Interviewer: The target is the lysozyme inhibitor LprI N-terminal domain-containing protein from Sphingomonadales, possibly one domain of it: MSHTRILPAALLLGLGVCYTASAASEAPQAKVSPSFNCAKARAGSIDKVICASPELSQLDRDMDEDYMRAMAETPRAMWPDILAEQREFIRSRNKCMGIKKQRHHCIAFAYESRIQRLADWIDGSWQE

The starting antibody Fv, with heavy (HC) and light (LC) chains each numbered sequentially, is: VH: QITLKESGPTLVKPTQTLTLTCTVSGFSLEDDVIHWIRQPPGKALEWLGVISALDENEYNAAFMSRLTITKDNSKNQVVLTMNNMDPVDTATYYCARIEGRIFGFEYWGQGTLVTVSS VL: DIQMTQSPSSLSASVGDRVTITCKASQDIRKLLAWYQQKPGKAPKLLIYDASSRATGVPDRFSGSGYGTDFTFTISSLQPEDIATYFCQQGSRFPRTFGQGTKLEIK

This is the structural model for those sequences.
Amino acid sequence: MSHTRILPAALLLGLGVCYTASAASEAPQAKVSPSFNCAKARAGSIDKVICASPELSQLDRDMDEDYMRAMAETPRAMWPDILAEQREFIRSRNKCMGIKKQRHHCIAFAYESRIQRLADWIDGSWQE
Amino acid sequence: QITLKESGPTLVKPTQTLTLTCTVSGFSLEDDVIHWIRQPPGKALEWLGVISALDENEYNAAFMSRLTITKDNSKNQVVLTMNNMDPVDTATYYCARIEGRIFGFEYWGQGTLVTVSS
Amino acid sequence: DIQMTQSPSSLSASVGDRVTITCKASQDIRKLLAWYQQKPGKAPKLLIYDASSRATGVPDRFSGSGYGTDFTFTISSLQPEDIATYFCQQGSRFPRTFGQGTKLEIK
């Protein structure tokens, strides 16, 4: 169940995942999981890399939540455009597996860039 | 030893195009991510943009219409181009690099002051 | 864009004093906050990343705490070489944004 969302009609749960802030003085945040099932991540796959990183897992969760919100808050006539962008994001992110030393930052950049674009869909900036 | 160094003109006239070069050593630019950041005199730092290991860009929307960041891996160089310079663009320009999983900038160039005036 | 509001804007303290600077983000950035030291004419130096982790070679007197929107930077015992401007930076969203700085002076 590698669950980076691609299908136009596949709305996953808008998870009300608790991300509430922990006590301010504690360094590590609570364990976070990505939008997909890490128990099914194959060795050598990008899903495994994401699952091994709390930072990338959080980015994947955030991206998926914004993707679902962008679809919900944008007119249906525009959904093919959001979907095409999502497919391109997945292709671009997956190219990071060819990067050796800064793979983590390559993947993080792809997620951060996609999240920013999804925010533009949500706030209406896509209209000009 | 990881180093970054900015080079280019120190004086630019209004409306001209600024081109700055960040020359790197001690790491492979092919596998790395380089940011550009500027600081107007006496003011806060402003993030300008980034070029990824895959040659993909993200730009600050405030500068996006006139900003381009490219790289040449064979020369170990990242190039900032900023069109239509104005006196308010007077600043020290830095290139910077993030190490590993840190989201803070651990490596900075020395910076180069660019003055925009007649 | 995420606005970073830093206070105080300037601070004067004696050698040996405990110094505290705060930074507030306009939205939740979790732990993705860095603190920098900048001396006149020099590039910024990373001191703290992920809100509370010291960068390599940074003395123990520098520390940070916080999560979400409210962050604190502390110098436990001020030294003469700590004269500088200190500022925060969020790493959660593009564009990366910085606090306007706290100018620290020694009495």
């Amino acid at each position: 169940m590698s669950h980076t969302r691609i299908l136009p009609a596949a709305l996953l749960l808008g998870l009300g995942v608790c991300y509430t802030a922990s006590a301010a003085s504690e360094a590590p945040q609570a364990k976070v999981s990505p939008s997909f099932n890490c128990a099914k991540a194959r060795a050598g796959s990008i899903d495994k890399v994401i699952c091994a990183s709390p930072e990338l897992s959080q980015l994947d969760r955030d991206m998926d939540e914004d993707y679902m919100r962008a679809m919900a808050e944008t007119p249906r006539a525009m959904w093919p455009d959001i979907l095409a962008e999502q497919r391109e994001f997945i292709r671009s992110r997956n190219k990071c597996m060819g990067i050796k030393k800064q793979r983590h930052h390559c993947i993080a950049f792809a997620y951060e860039s996609r999240i920013q674009r999804l925010a533009d869909w949500i706030d209406g900036s896509w209209q000009e | 030893q990881i180093t970054l160094k900015e080079s280019g003109p120190t004086l630019v006239k209004p409306t001209q195009t600024l081109t700055l070069t960040c020359t790197v050593s001690g790491f492979s630019l092919e596998d790395d991510v380089i940011h550009w950041i500027r600081q107007p005199p006496g003011k806060a730092l402003e993030w300008l943009g980034v070029i990824s290991a895959l040659d993909e860009n993200e730009y600050n929307a405030a500068f996006m219409s006139r900003l381009t960041i490219t790289k040449d891996n064979s020369k170990n160089q990242v190039v900032l181009t900023m069109n239509n310079m104005d006196p308010v663009d007077t600043a020290t320009y830095y290139c910077a690099r993030i190490e590993g999983r840190i989201f803070g900038f651990e490596y900075w160039g020395q910076g180069t002051l660019v003055t925009v005036s007649s | 864009d995420i606005q970073m509001t830093q206070s105080p804007s300037s601070l004067s303290a004696s050698v040996g004093d405990r110094v505290t600077i705060t930074c507030k983000a306009s939205q939740d950035i979790r732990k993705l906050l860095a603190w920098y030291q900048q001396k006149p004419g020099k590039a910024p130096k990373l001191l703290i990343y992920d809100a509370s982790s010291r960068a390599t070679g940074v003395p123990d007197r520098f520390s940070g705490s916080g999560y979400g929107t409210d962050f604190t930077f502390t110098i436990s015992s001020l030294q003469p070489e700590d004269i500088a401007t200190y500022f925060c930076q969020q790493g959660s969203r593009f564009p990366r944004t910085f606090g306007q700085g706290t100018k620290l002076e020694i009495k």

Designer: Every structure and binding outcome here is a computed prediction, not an assay result.

Interviewer: In the first step, does HC D32T+N57F make the binder attach better?

Designer: No, it is predicted to attach far less well. HC D32, in CDR-H1, hydrogen-bonds to and rests against target Q102, while HC N57 only grazes target F109. The variant has no reliable placement. Threonine may be too short to keep that bond, but neither change is isolated, and the start remains the parent sequence.

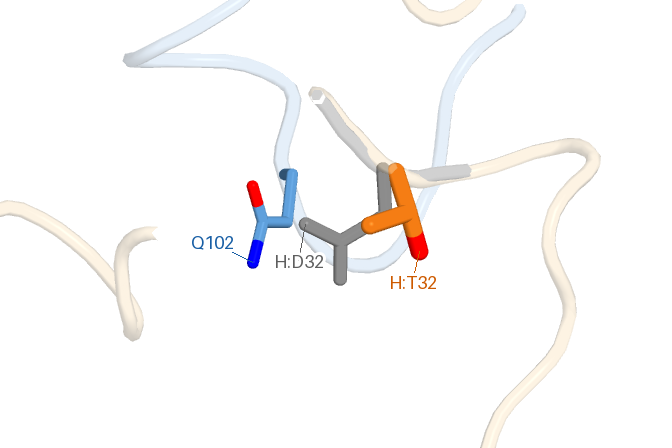
HC D32T beside target Q102, with the old side chain gray, the new one orange and target residues blue. Here and below, any dashes link polar atoms that lie close in one sampled model; the text counts only contacts that most of the models share.

Interviewer: Does HC N57M undermine what the parent sequence does well?

Designer: No, its predicted binding keeps pace. Methionine skims target F109 just as asparagine does. Elsewhere LC Y67 meets target P28, without evident benefit, so the change is not kept.

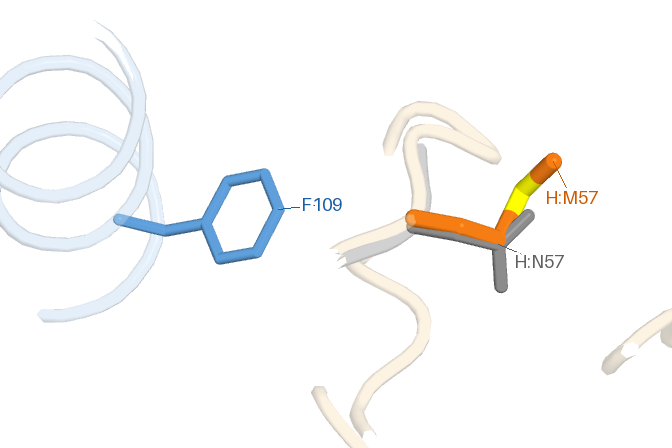
HC N57M beside target F109.

Interviewer: Does HC D31Y + LC R96K compromise binding?

Designer: Yes, severely, in the prediction. HC D31 brushes the target loop from I99 to Q102, and LC R96 forms a salt bridge with target E112. The variant finds no convincing position and is dropped. Tyrosine might crowd the loop, or lysine might keep arginine's charge but miss its geometry.

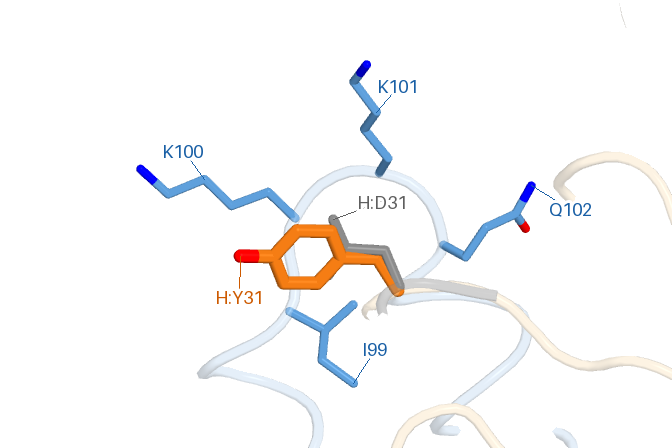
HC D31Y beside target I99, K100, K101 and Q102.

Interviewer: Is LC S92H harmful or helpful?

Designer: Helpful, by the prediction. This CDR-L3 serine makes no lasting contact, whereas histidine just reaches target D62 and E112. Neighboring LC R93 gains a salt bridge with target D62, so the benefit may be partly indirect. LC H92 joins the parent sequence.

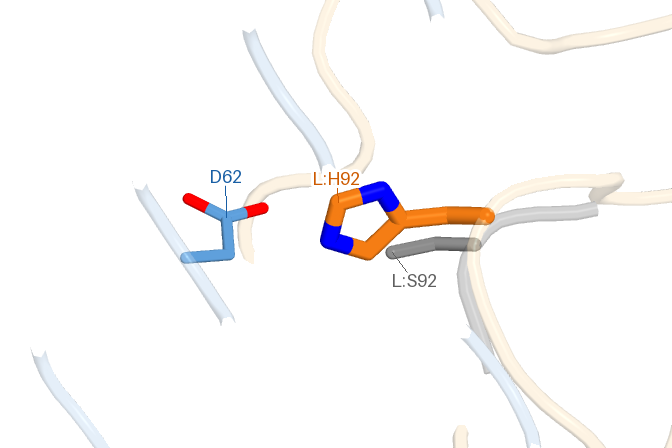
LC S92H beside target D62.

Interviewer: Would HC A53L + LC R93T be a stronger or weaker candidate?

Designer: A far weaker one, as modelled, so it is set aside. HC A53 sits against target I99, while LC R93 pairs with target D62 and leans on I115. The variant cannot be placed reliably. Threonine cannot form that salt bridge, but this step does not separate the two changes.

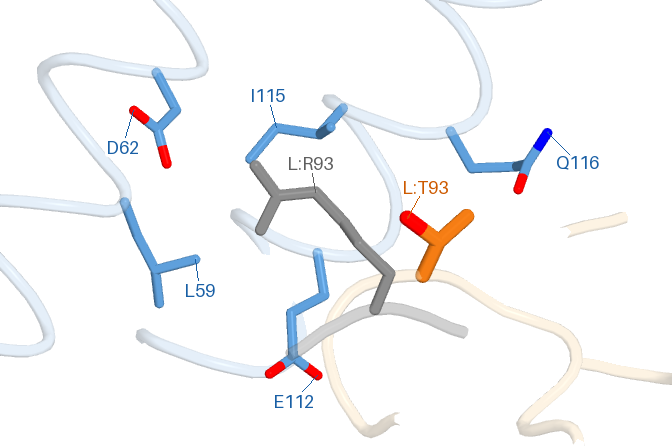
LC R93T beside target L59, D62, E112, I115 and Q116.

Interviewer: With HC A53L alone, does the binder attach better?

Designer: No, it is expected to attach far less well, again without a trustworthy structure. The CDR-H2 space beside target I99 probably suits only a small side chain, and alanine stays. Since leucine alone suffices for a large loss, the cost of LC R93T remains unknown.

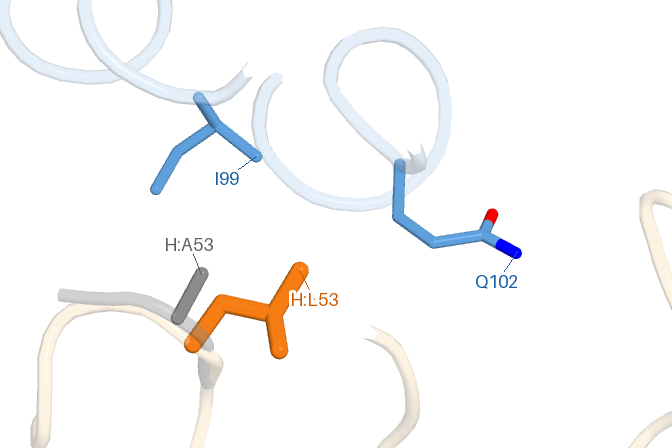
HC A53L beside target I99 and Q102.

Interviewer: Does LC H92N undermine the parent sequence?

Designer: Yes, it undermines predicted binding. Asparagine gives up histidine's light touch on target D62 and E112, and LC Y67 loses a contact with target Q29. A new hydrogen bond from the HC G100 backbone to target Q102 apparently does not compensate. Histidine stays, its greater reach perhaps suiting this acidic patch.

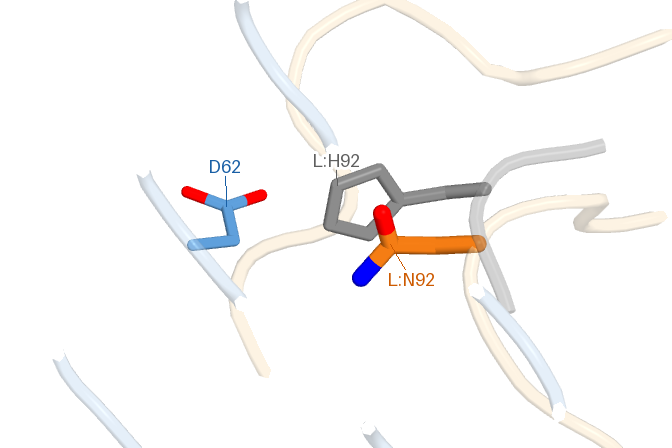
LC H92N beside target D62.

Interviewer: Does HC E58S+E106A compromise binding?

Designer: Yes, computed binding falls, and neither change is kept. HC E58 lies against target F109 and S113 and hydrogen-bonds to the latter; the shorter serine retains only F109. LC Y67 again loses target Q29. HC position 106 has no stable contact either way, which suggests the lost bond matters, though an indirect effect of alanine is possible.

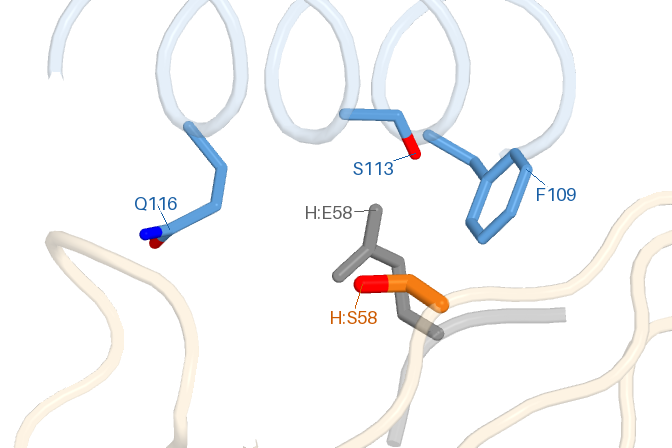
HC E58S beside target F109, S113 and Q116.

Interviewer: Is HC F103R + LC F94M harmful or helpful?

Designer: Very harmful, according to the prediction. HC F103 rests on target E55, and LC F94 on target F109 and E112. Both rings go at once and no dependable complex emerges. Losing their broad packing surfaces may be the cause, but the blame cannot be divided. The parent sequence stands.

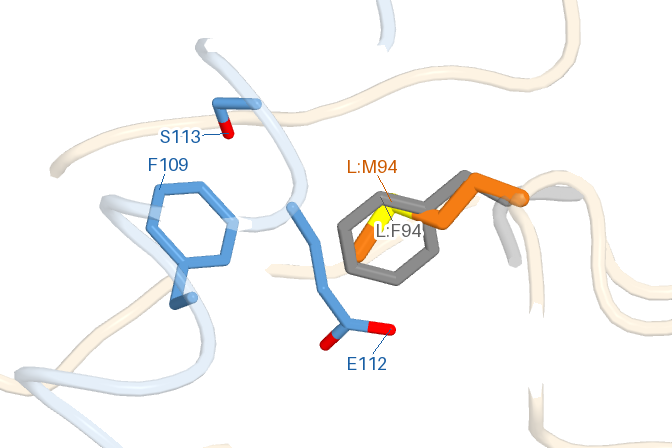
LC F94M, laid onto the earlier design's pose, beside target F109, E112 and S113.

Interviewer: Would HC F103Y make a stronger or weaker candidate?

Designer: Stronger, the prediction suggests, and it is carried forward. This CDR-H3 ring keeps target E55, now also nestles against H104, H105 and A108, and hydrogen-bonds to H104. The added hydroxyl plausibly anchors it there. Elsewhere, the HC I102 backbone gains a hydrogen bond to target H105, and LC K31 a salt bridge with target E55.

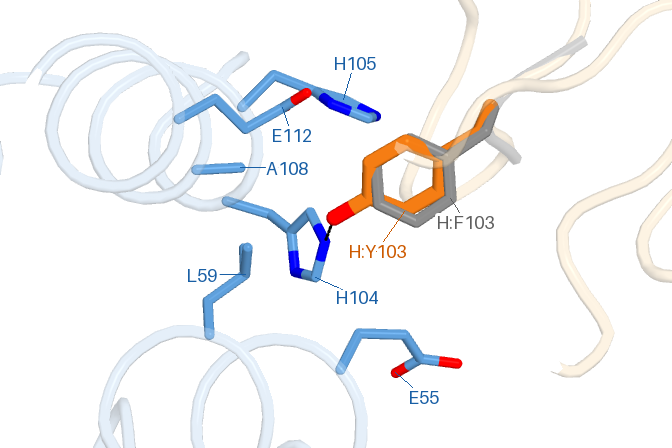
HC F103Y beside target E55, H104, H105 and A108.

Interviewer: After HC A53M, does the binder attach better?

Designer: No, its modelled attachment is far poorer. Methionine keeps target I99 and adds Q102, H105 and C106. However, HC L54 loses target I99, HC E56 loses target F109, and the HC I98 backbone loses its hydrogen bond to target Q102. Bulk here seems to displace the neighbors, which would also fit the leucine result. Alanine remains.

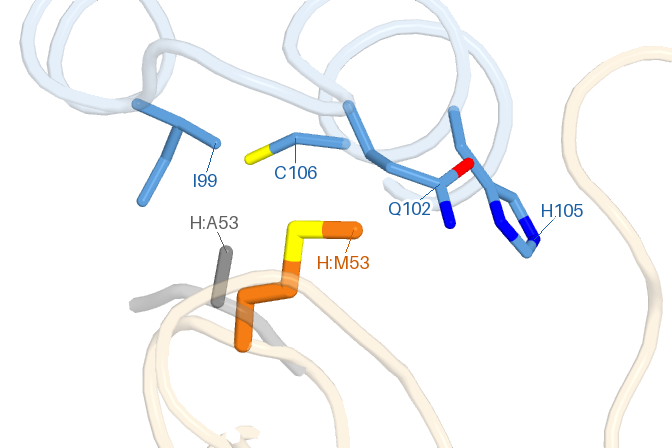
HC A53M beside target I99, Q102, H105 and C106.

Interviewer: Does HC E56K+Y103F undermine what the parent sequence achieves?

Designer: Yes, it badly undermines predicted binding and is discarded. Lysine keeps HC E56's contact with target F109 but loses its hydrogen bond to target S92. Phenylalanine holds none of HC Y103's contacts, including the bond to target H104, although the HC G100 backbone gains one to target Q102. Undoing the earlier gain probably contributes; lysine's share is unclear.

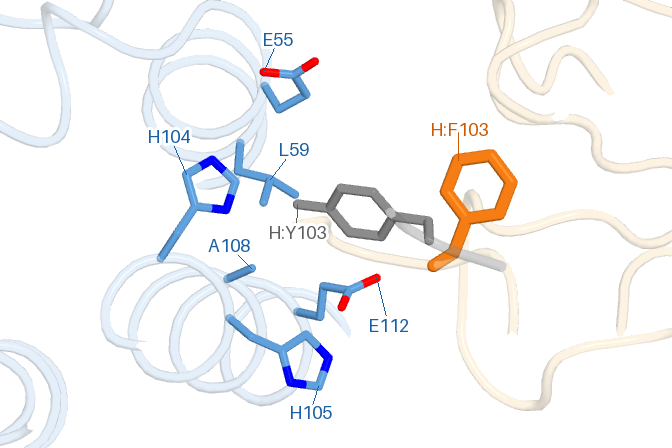
HC Y103F beside target E55, H104, H105 and A108.

Interviewer: Does HC D31E+E58N compromise binding?

Designer: No, it is a predicted improvement. HC D31 rests on target I99, while the longer glutamate lies against target K100 and hydrogen-bonds to the backbone of K100 and K101. HC N58 packs less against target S113 but keeps that hydrogen bond and the F109 contact, and adds a bond to target Q116. HC V33 also picks up target H105. Either change could be responsible, and both enter the parent sequence.

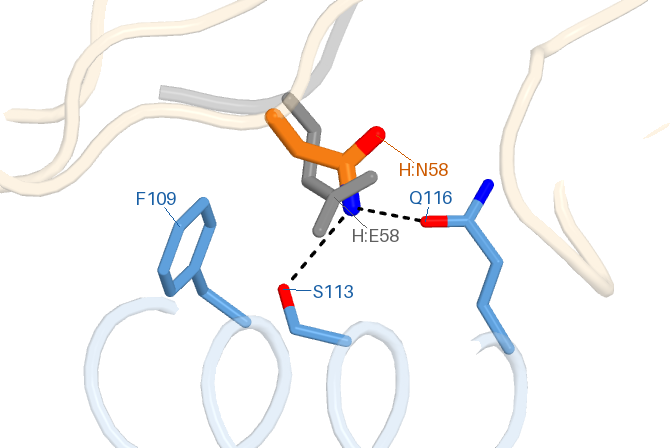
HC E58N beside target F109, S113 and Q116.

Interviewer: Is HC V33F harmful or helpful?

Designer: Helpful, as computed, and it is kept. Valine at this CDR-H1 position meets only target H105, whereas phenylalanine spreads across target Q102, H105, C106 and F109. The ring probably fills room that valine leaves empty beside the target's own rings.

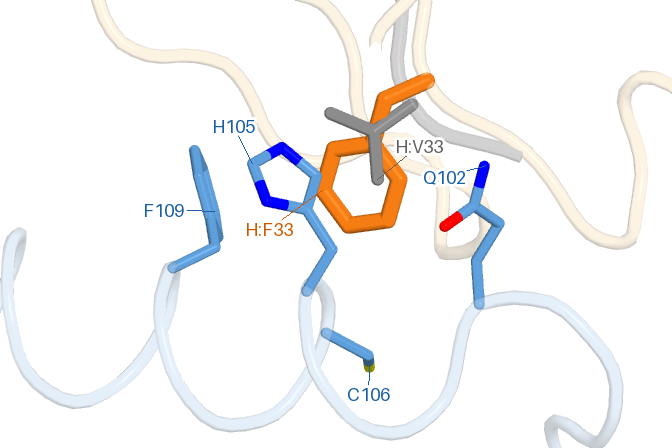
HC V33F beside target Q102, H105, C106 and F109.

Interviewer: Which design is best overall?

Designer: The one carrying HC D31E+V33F+E58N+F103Y and LC S92H. It is predicted to bind far better than the start, with a confidently modelled interface: VH: QITLKESGPTLVKPTQTLTLTCTVSGFSLEEDFIHWIRQPPGKALEWLGVISALDENNYNAAFMSRLTITKDNSKNQVVLTMNNMDPVDTATYYCARIEGRIYGFEYWGQGTLVTVSS VL: DIQMTQSPSSLSASVGDRVTITCKASQDIRKLLAWYQQKPGKAPKLLIYDASSRATGVPDRFSGSGYGTDFTFTISSLQPEDIATYFCQQGHRFPRTFGQGTKLEIK

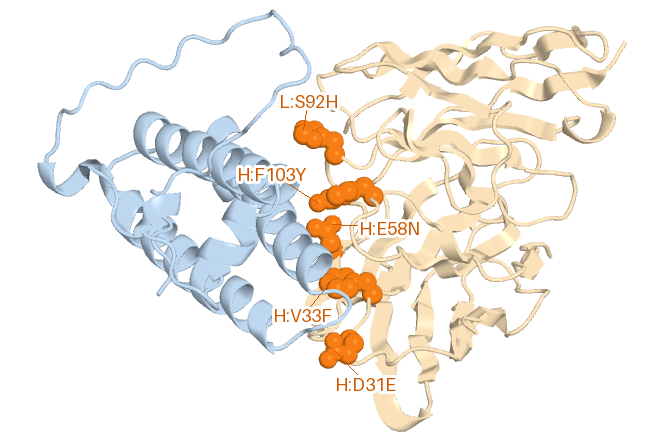
The whole final complex, with the target pale blue, the binder pale orange and side chains that differ from the start as orange spheres.

Interviewer: What does this target want from a binder?

Designer: The predictions favor aromatic rings along the target helix bearing H104, H105 and F109: HC F33, LC F94, and HC Y103 with its hydroxyl. Around them they favor hydrogen-bonding side chains, with HC E31 and D32 at the target's K100 to Q102 loop, HC E56 at target S92, and HC N58 at target Q116.

The target's acidic E55, D62 and E112 are met by positive charges from LC R30, K31, R93 and R96, with histidine preferred at LC 92. Those charges, like several of the other contacts, are never tested singly.

The predictions argue against bulk at HC 53, where alanine beats both larger residues, even when methionine adds contacts. They also disfavor asparagine at LC 92 and, less certainly because the changes come in pairs, giving up interface rings or established hydrogen bonds.